User: The target is a DUF503 domain-containing protein from Syntrophomonadaceae: MEVIIMYILYGSANIYLPYSSSLKDKRKIIQSIIARIRKRFNISIAEVEFNDLRQRGKLGFAAVAASYGEAELFLTSIKEVLDLHLDDIEITDFDYKILS

The starting binder is a nanobody: EVQLVESGGGLVEAGGSLRLSCVASGLVQSLFGMAWFRQVPGQEREFVSHIRISGGTTYYADSVKGRFTISRDNAKNAMYLQMNELKPDDTAVYYCAASNYLPRNVDPPEQYNFWGQGTQVTVSS

Predicted starting complex, target first:
Amino acid sequence: MEVIIMYILYGSANIYLPYSSSLKDKRKIIQSIIARIRKRFNISIAEVEFNDLRQRGKLGFAAVAASYGEAELFLTSIKEVLDLHLDDIEITDFDYKILS
Amino acid sequence: EVQLVESGGGLVEAGGSLRLSCVASGLVQSLFGMAWFRQVPGQEREFVSHIRISGGTTYYADSVKGRFTISRDNAKNAMYLQMNELKPDDTAVYYCAASNYLPRNVDPPEQYNFWGQGTQVTVSS
Repeated sequence: MEVIIMYILYGSANIYLPYSSSLKDKRKIIQSIIARIRKRFNISIAEVEFNDLRQRGKLGFAAVAASYGEAELFLTSIKEVLDLHLDDIEITDFDYKILS
Repeated sequence: EVQLVESGGGLVEAGGSLRLSCVASGLVQSLFGMAWFRQVPGQEREFVSHIRISGGTTYYADSVKGRFTISRDNAKNAMYLQMNELKPDDTAVYYCAASNYLPRNVDPPEQYNFWGQGTQVTVSS
């Protein structure tokens, strides 16, 4: 029996922005999402793919958690922020891993 | 990978009730929503109800509003459909569906990438 004291959450979200008409429009929405997630907990998060496309983005994220349950709460928070942006975005893929 | 398993189907008289269950396993934290669809042989799948994982917002087809209730138990990763005042027209195979998409419209079956194998509901007159 082993007590695990550190978990690593990482993952990605593919974002479609059907109403974005420019890279400026997309970046405004993407930065709003990133800023809201960062306010909730310590996380490394950035747009990692499709930077040159006005209607596509991919967010990559990683965080350290003290328990499996805390990592799951981080995922819940990320999904809540994405859900709040439903007027502006669709999520076309969401994937994650929790390593220990 | 998400696996969905339905249960609770059966034969019931008109006016009766049934409760369907769907249990999700695997990468369940990738899901944004879960839904029930139904299908009569020779027809397309019909949207019945949807529940969003975040916030728990529910959606219903007009034909089932007021009679069916969708709910979710987060701890068990389970979704339920309470079906009251059943009619012969409710006879169908009922499918649990789930999505790692966050789409604007929840009705199209194309918005769901994980499906159960279905459970038969038969409503006799």

Where do they meet?

Reply: The site spans a target helical stretch, including Lys79, Glu80, Leu82, Asp83 and Leu86, a strand from Glu90 to Tyr96, and the loop residue Tyr19. The binder's CDR1 reaches Lys79 and the strand's far end, CDR2 faces the helix, and CDR3 lies along the strand. Numbering is sequential, not by an antibody scheme. All structures and binding effects here are computed, not observed. Each candidate is built on and compared with the incumbent, the best design so far.

User: The binder's Ser54, in CDR2, grazes the target's Glu80 and Asp83. In which direction does serine 54 to leucine push binding?

Reply: Nowhere; predicted binding stays about level. Leucine rests against Lys79 and Glu80, and the binder's Asn100 gains a hydrogen bond to the target's Phe94 backbone, but the binder's Gln29 loses its side-chain bond to Lys79. These changes may cancel. The incumbent stays.

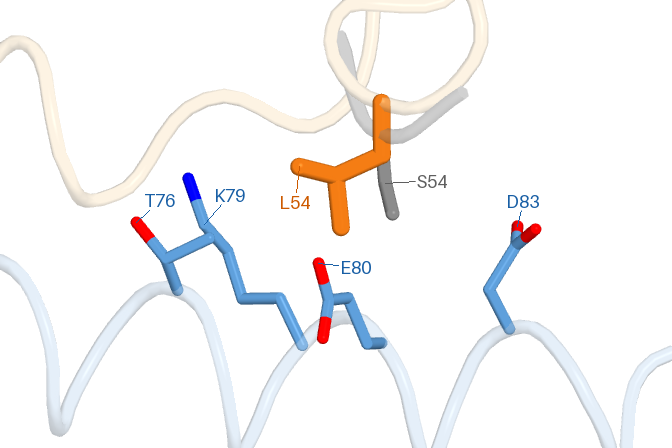
Serine 54 to leucine near the target's Lys79, Glu80 and Asp83, with the old side chain gray, the new one orange and target residues blue. Here and below, any dashes link polar atoms that lie close in one sampled model; the description keeps to bonds found in a majority of the models.

User: Leu27 in CDR1 leans on the target's Tyr96. Which way does affinity move with leucine 27 to tyrosine?

Reply: It stays roughly put in the prediction, so leucine remains. Tyrosine keeps that packing and hydrogen-bonds to Asp95 and the Tyr96 backbone. However, the binder's Gln29 and Ser30 lose contacts with the strand, perhaps offsetting the additions.

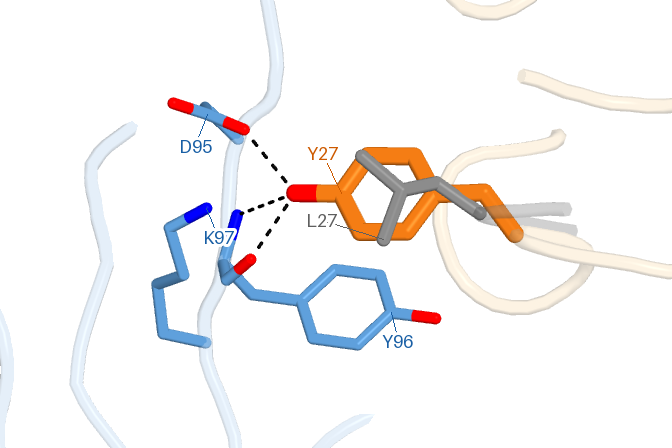
Leucine 27 to tyrosine beside the target's Asp95 and Tyr96.

User: Ile53 in CDR2 brushes the target's Lys79. Arg104 in CDR3 lies against Tyr19 and hydrogen-bonds to the backbone of Leu86 and Asp87. Isoleucine 53 to methionine with arginine 104 to tyrosine: good idea or bad?

Reply: Bad; predicted binding drops, and no reliable complex emerges. Tyrosine probably cannot reproduce arginine's backbone bonds, but either swap could be responsible.

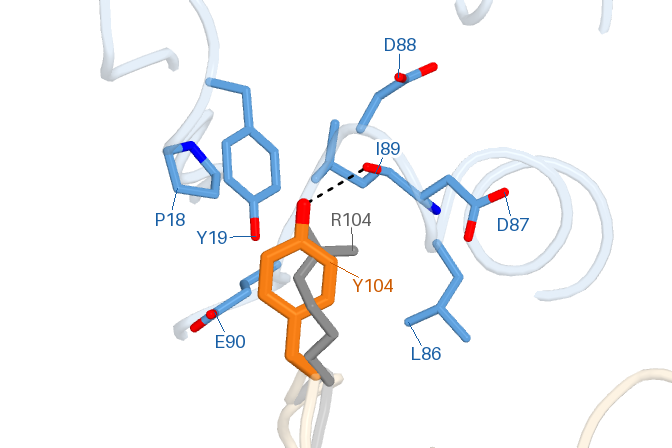
Arginine 104 to tyrosine near the target's Tyr19, Leu86 and Asp87.

User: Back at Ser54, just touching the target's Glu80 and Asp83, does serine 54 to lysine leave binding unchanged?

Reply: No, modelled binding goes down, with no dependable pose. A positive charge looks suitable beside those acids, but the target's Lys79 is also close and might repel it.

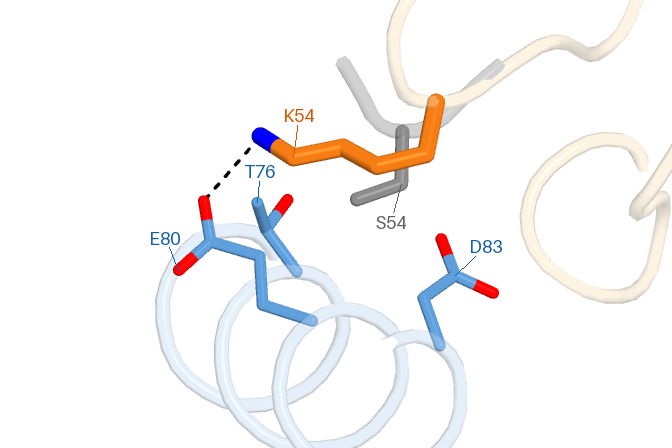
Serine 54 to lysine near the target's Glu80 and Asp83.

User: Ser30 in CDR1 sits against the target's Phe94 and Tyr96. Leu102 in CDR3 packs against Leu86 and Ile91, and pairs backbone to backbone with Ile91. Does serine 30 to isoleucine with leucine 102 to glycine enhance binding?

Reply: No, it reduces predicted binding, and the binder's placement becomes uncertain. Glycine removes a hydrophobic side chain, while isoleucine may crowd the aromatic rings. Their effects cannot be separated.

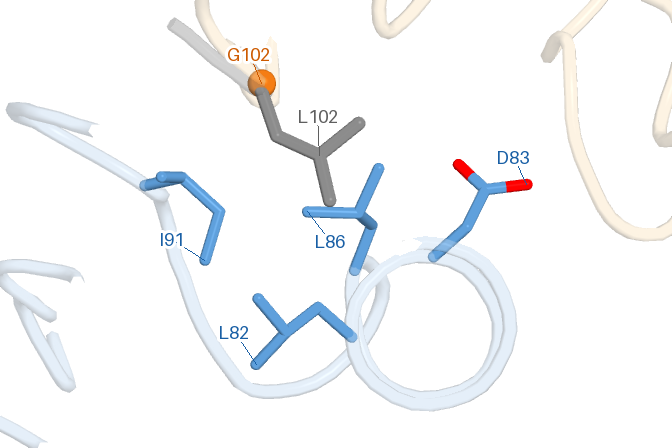
Leucine 102 to glycine beside the target's Leu86 and Ile91.

User: Relative to the incumbent, where Ser54 skims the target's Glu80 and Asp83, would serine 54 to histidine raise or lower binding?

Reply: Lower it, by the prediction, which finds no convincing pose. Since leucine is tolerated, size alone seems an unlikely cause; a rigid, polar ring may fit this helix surface poorly.

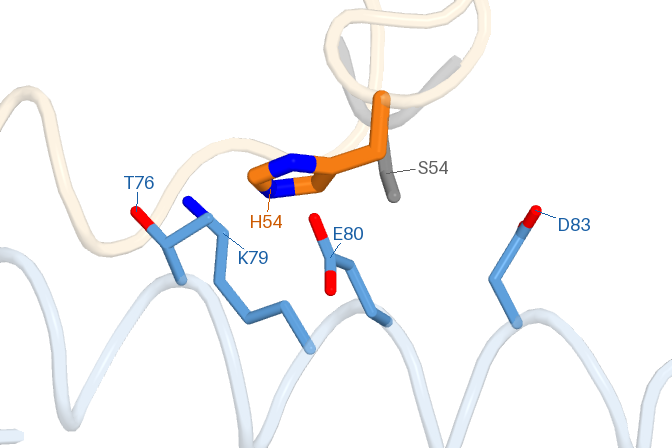
Serine 54 to histidine near the target's Lys79, Glu80 and Asp83.

User: Ser30 contacts the target's Phe94 and Tyr96, and Arg52 in CDR2 forms a salt bridge with Asp83. Which way do serine 30 to phenylalanine and arginine 52 to asparagine push binding?

Reply: Downward, computationally, with no trustworthy pose. Phenylalanine may be too bulky, and asparagine lacks arginine's reach and charge. Neither swap is tested alone.

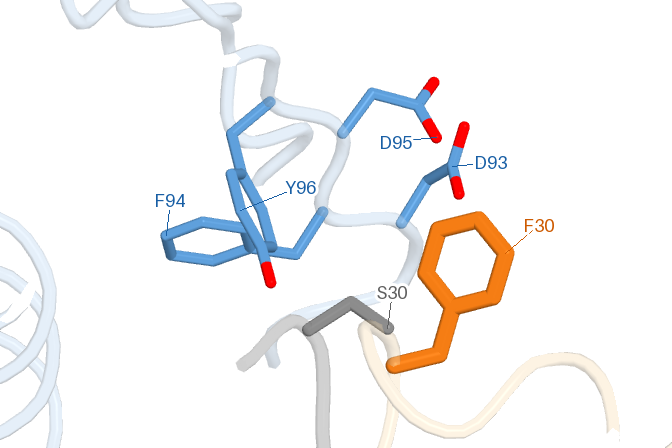
Serine 30 to phenylalanine beside the target's Phe94 and Tyr96.

User: Gln29 in CDR1 packs against the target's Leu75 and Tyr96. Its backbone hydrogen-bonds to Lys79 and Tyr96, and its side chain also bonds to Lys79. Where does affinity move with glutamine 29 to glycine?

Reply: Upward in the prediction, making this the incumbent. The side-chain contacts vanish, both backbone bonds survive, and the binder's Leu102 now touches Asp83. The backbone seems to be what matters, and glycine may let the loop settle with less strain.

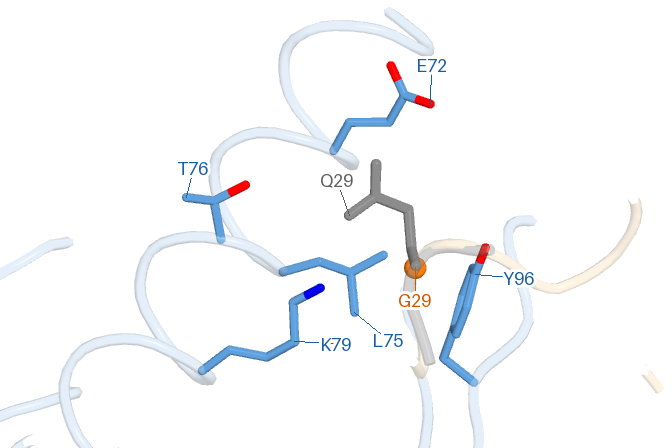
Glutamine 29 to glycine near the target's Leu75, Lys79 and Tyr96.

User: Ser30 still lies against the target's Phe94 and Tyr96, while Ser54 now rests on Glu80 and Asp83. Are serine 30 to glycine and serine 54 to valine a good idea?

Reply: Yes, predicted affinity rises sharply, and both swaps carry forward. Gly30 only brushes the rings, Val54 packs against Lys79, Glu80 and Asp83, and the binder's Leu102 loses its Asp83 contact. Glycine may further relax CDR1, and compact valine may suit the carbon portions of those charged side chains. The credit belongs to the pair.

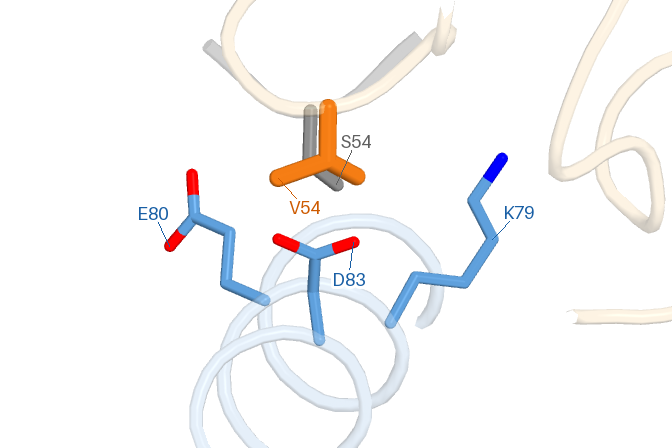
Serine 54 to valine against the target's Lys79, Glu80 and Asp83.

User: Arg52 bridges to the target's Asp83, and Val54 covers Lys79, Glu80 and Asp83. Do arginine 52 to histidine and valine 54 to histidine leave binding unchanged?

Reply: No, computed binding falls steeply, and the pose is unreliable. Histidine 54 is already unfavorable alone in an earlier candidate, so this says little about position 52.

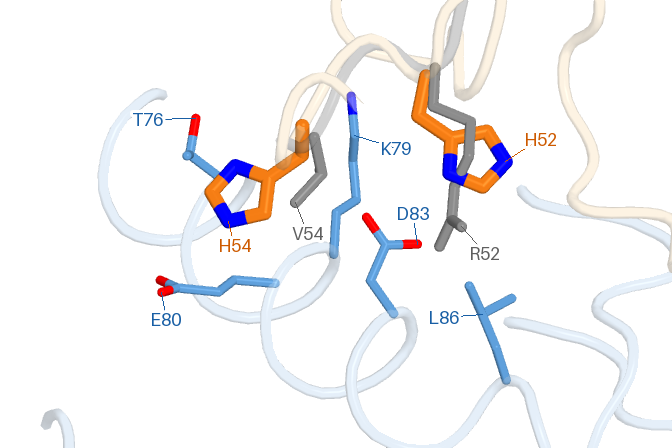
Arginine 52 to histidine and valine 54 to histidine near the target's Lys79, Glu80, Asp83 and Leu86.

User: Leu102 nestles against the target's Leu86 and Ile91 and bonds to the Ile91 backbone. Does leucine 102 to histidine enhance binding?

Reply: No, it greatly reduces modelled binding, leaving no credible pose. A polar ring probably suits this greasy patch between helix and strand poorly.

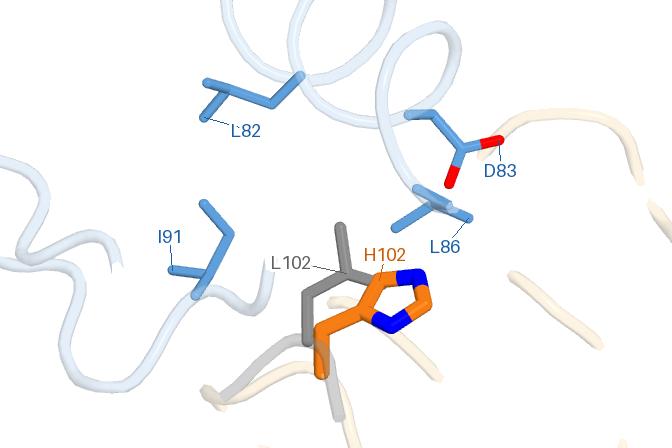
Leucine 102 to histidine beside the target's Leu86 and Ile91.

User: Arg104 now packs against the target's Tyr19 and Glu90, forms a salt bridge with Glu90 and bonds to the Leu86 backbone. Would arginine 104 to isoleucine raise or lower binding?

Reply: Lower it substantially, the prediction says, with no settled pose. Isoleucine's side chain offers neither positive charge nor hydrogen-bond donors, which this oxygen-rich spot seems to need.

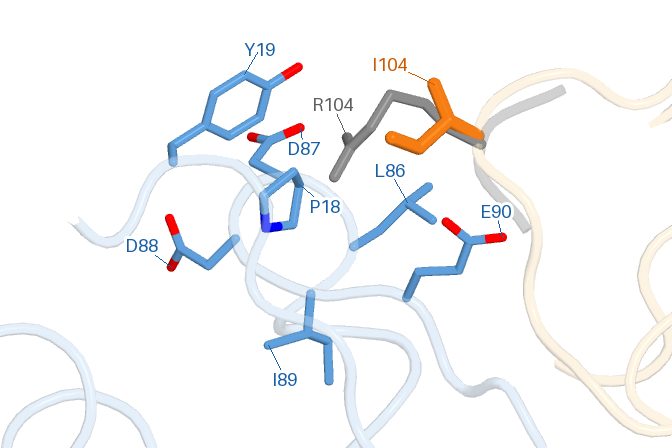
Arginine 104 to isoleucine near the target's Tyr19, Leu86 and Glu90.

User: Gly29 holds the target's Lys79 and Tyr96 through backbone hydrogen bonds. In which direction does glycine 29 to leucine push binding?

Reply: Far downward in the prediction, and the pose is in doubt. As with glutamine, a side chain here may hinder the backbone shape that best serves those bonds.

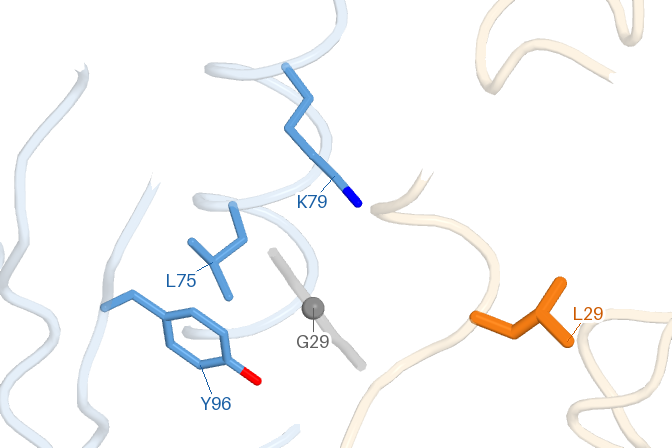
Glycine 29 to leucine, laid onto the earlier design's pose, near the target's Leu75, Lys79 and Tyr96.

User: Gly55 in CDR2 makes no consistent contact with the target. Which way does affinity move with glycine 55 to serine?

Reply: Upward, as modelled, and this becomes the incumbent. Ser55 just reaches Asp83, while the binder's Arg52 gives up its Asp83 salt bridge and packs against Leu86. That bridge therefore looks dispensable. Serine may steady the loop, though the contacts do not clearly explain the gain.

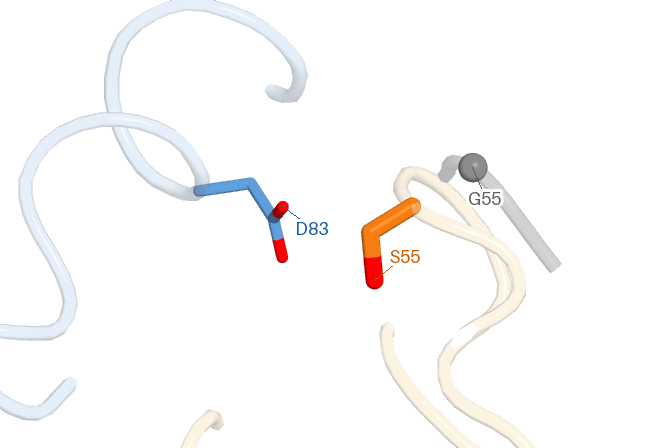
Glycine 55 to serine near the target's Asp83.

User: Phe32 in CDR1 sits among the target's Lys79, Leu82, Ile91 and Phe94. Arg104 bonds to Tyr19, Glu90 and the backbone of Leu86 and Asp87. Phenylalanine 32 to tyrosine with arginine 104 to isoleucine: good or bad?

Reply: Bad; predicted binding plunges, with no reliable pose. Burying a hydroxyl in that largely hydrophobic pocket could be costly, but isoleucine 104 alone already causes a large drop, so tyrosine's effect is unknown.

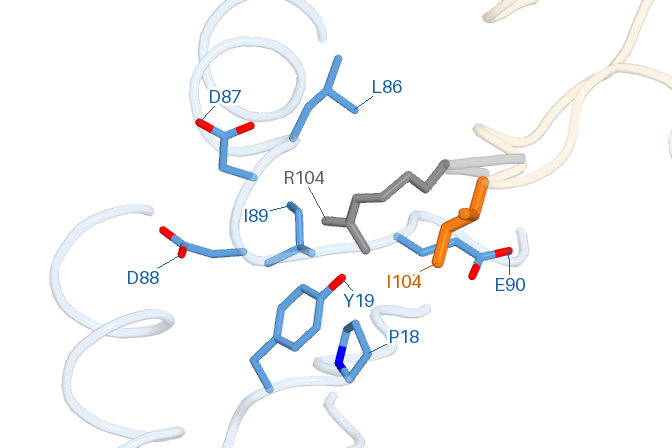
Arginine 104 to isoleucine near the target's Tyr19, Leu86, Asp87 and Glu90.

User: Leu102 still touches the target's Leu86 and Ile91, pairing with the latter's backbone. Does leucine 102 to asparagine leave binding unchanged?

Reply: No, computed binding goes down a long way. Asparagine keeps the Ile91 contacts and adds a hydrogen bond to its backbone, but loses Leu86. The binder's Arg104 also loses its backbone bond to Glu90. An extra hydrogen bond apparently cannot replace hydrophobic packing here.

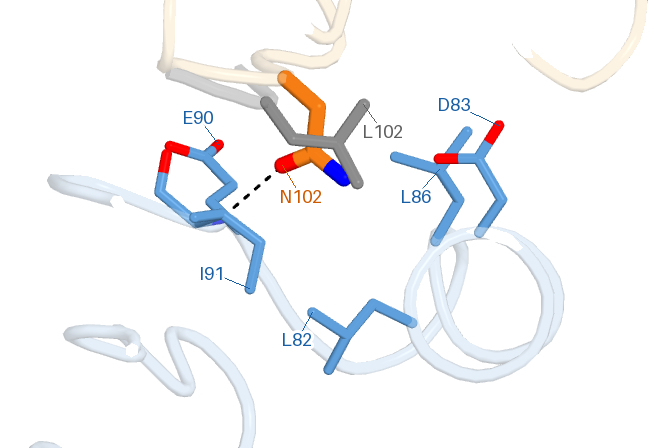
Leucine 102 to asparagine near the target's Leu86, Glu90 and Ile91.

User: Gly30 lightly touches the target's Lys79, Phe94 and Tyr96. Does glycine 30 to proline enhance binding?

Reply: No, it severely reduces predicted binding, and no firm pose appears. Proline restricts the backbone, plausibly distorting the loop where neighboring residues bond to Lys79.

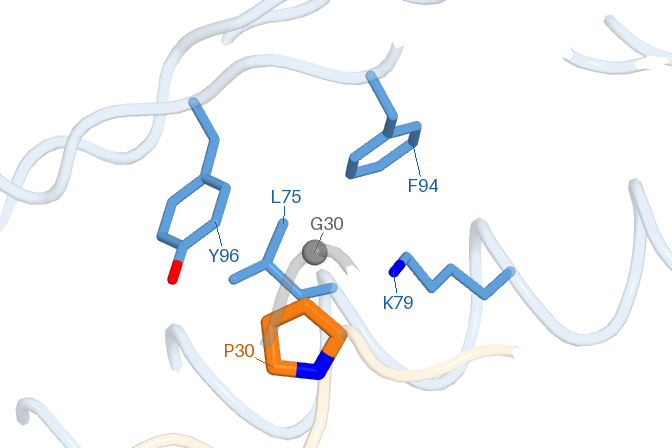
Glycine 30 to proline near the target's Lys79, Phe94 and Tyr96.

User: Tyr101 in CDR3 lies against the target's Thr92 and Asp93. Would tyrosine 101 to arginine raise or lower binding?

Reply: Raise it, according to the prediction, so the swap is kept. Arginine packs against Thr92 but no longer Asp93. Its charge may complement the acidic strand, yet no salt bridge appears, so the contacts leave the gain unexplained.

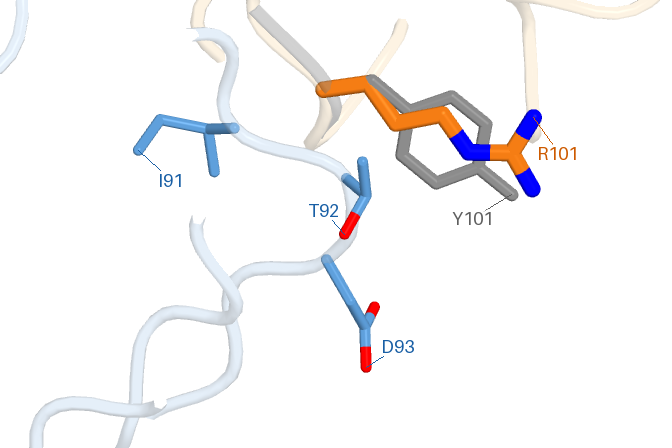
Tyrosine 101 to arginine beside the target's Thr92 and Asp93.

User: Which design is best overall?

Reply: That last candidate: EVQLVESGGGLVEAGGSLRLSCVASGLVGGLFGMAWFRQVPGQEREFVSHIRIVSGTTYYADSVKGRFTISRDNAKNAMYLQMNELKPDDTAVYYCAASNRLPRNVDPPEQYNFWGQGTQVTVSS

It carries glutamine 29 to glycine, serine 30 to glycine, serine 54 to valine, glycine 55 to serine and tyrosine 101 to arginine. Its interface is confidently modelled, and its predicted binding far exceeds the start's.

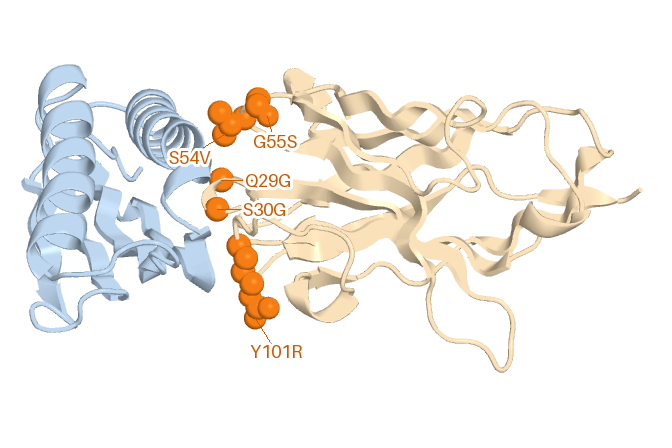
The final complex, with the target pale blue, the binder pale orange and side chains that differ from the start as orange spheres.

User: What does this target want from a binder?

Reply: The predictions favor a hydrophobic center with hydrogen bonds around it. The binder's Phe32 and Leu102 cover the target's Leu82, Leu86, Ile91 and Phe94, though only position 102 is tested alone. Arg104 supplies reach, charge and hydrogen-bond donors near Tyr19, Glu90 and the helix end. The binder's Asn100 and Leu102 bond to the strand, with arginine preferred over tyrosine between them.

In CDR1, the predictions favor glycine at 29, whose backbone joins that of Leu31 in holding the target's Lys79, and probably glycine at 30. In CDR2, they favor serine at 55 and probably compact, nonpolar valine at 54.

They argue against polar residues at 102, isoleucine at 104, leucine at 29, proline at 30, and lysine or histidine at 54. Added hydrogen bonds offer no predicted advantage in these candidates when they cost existing packing.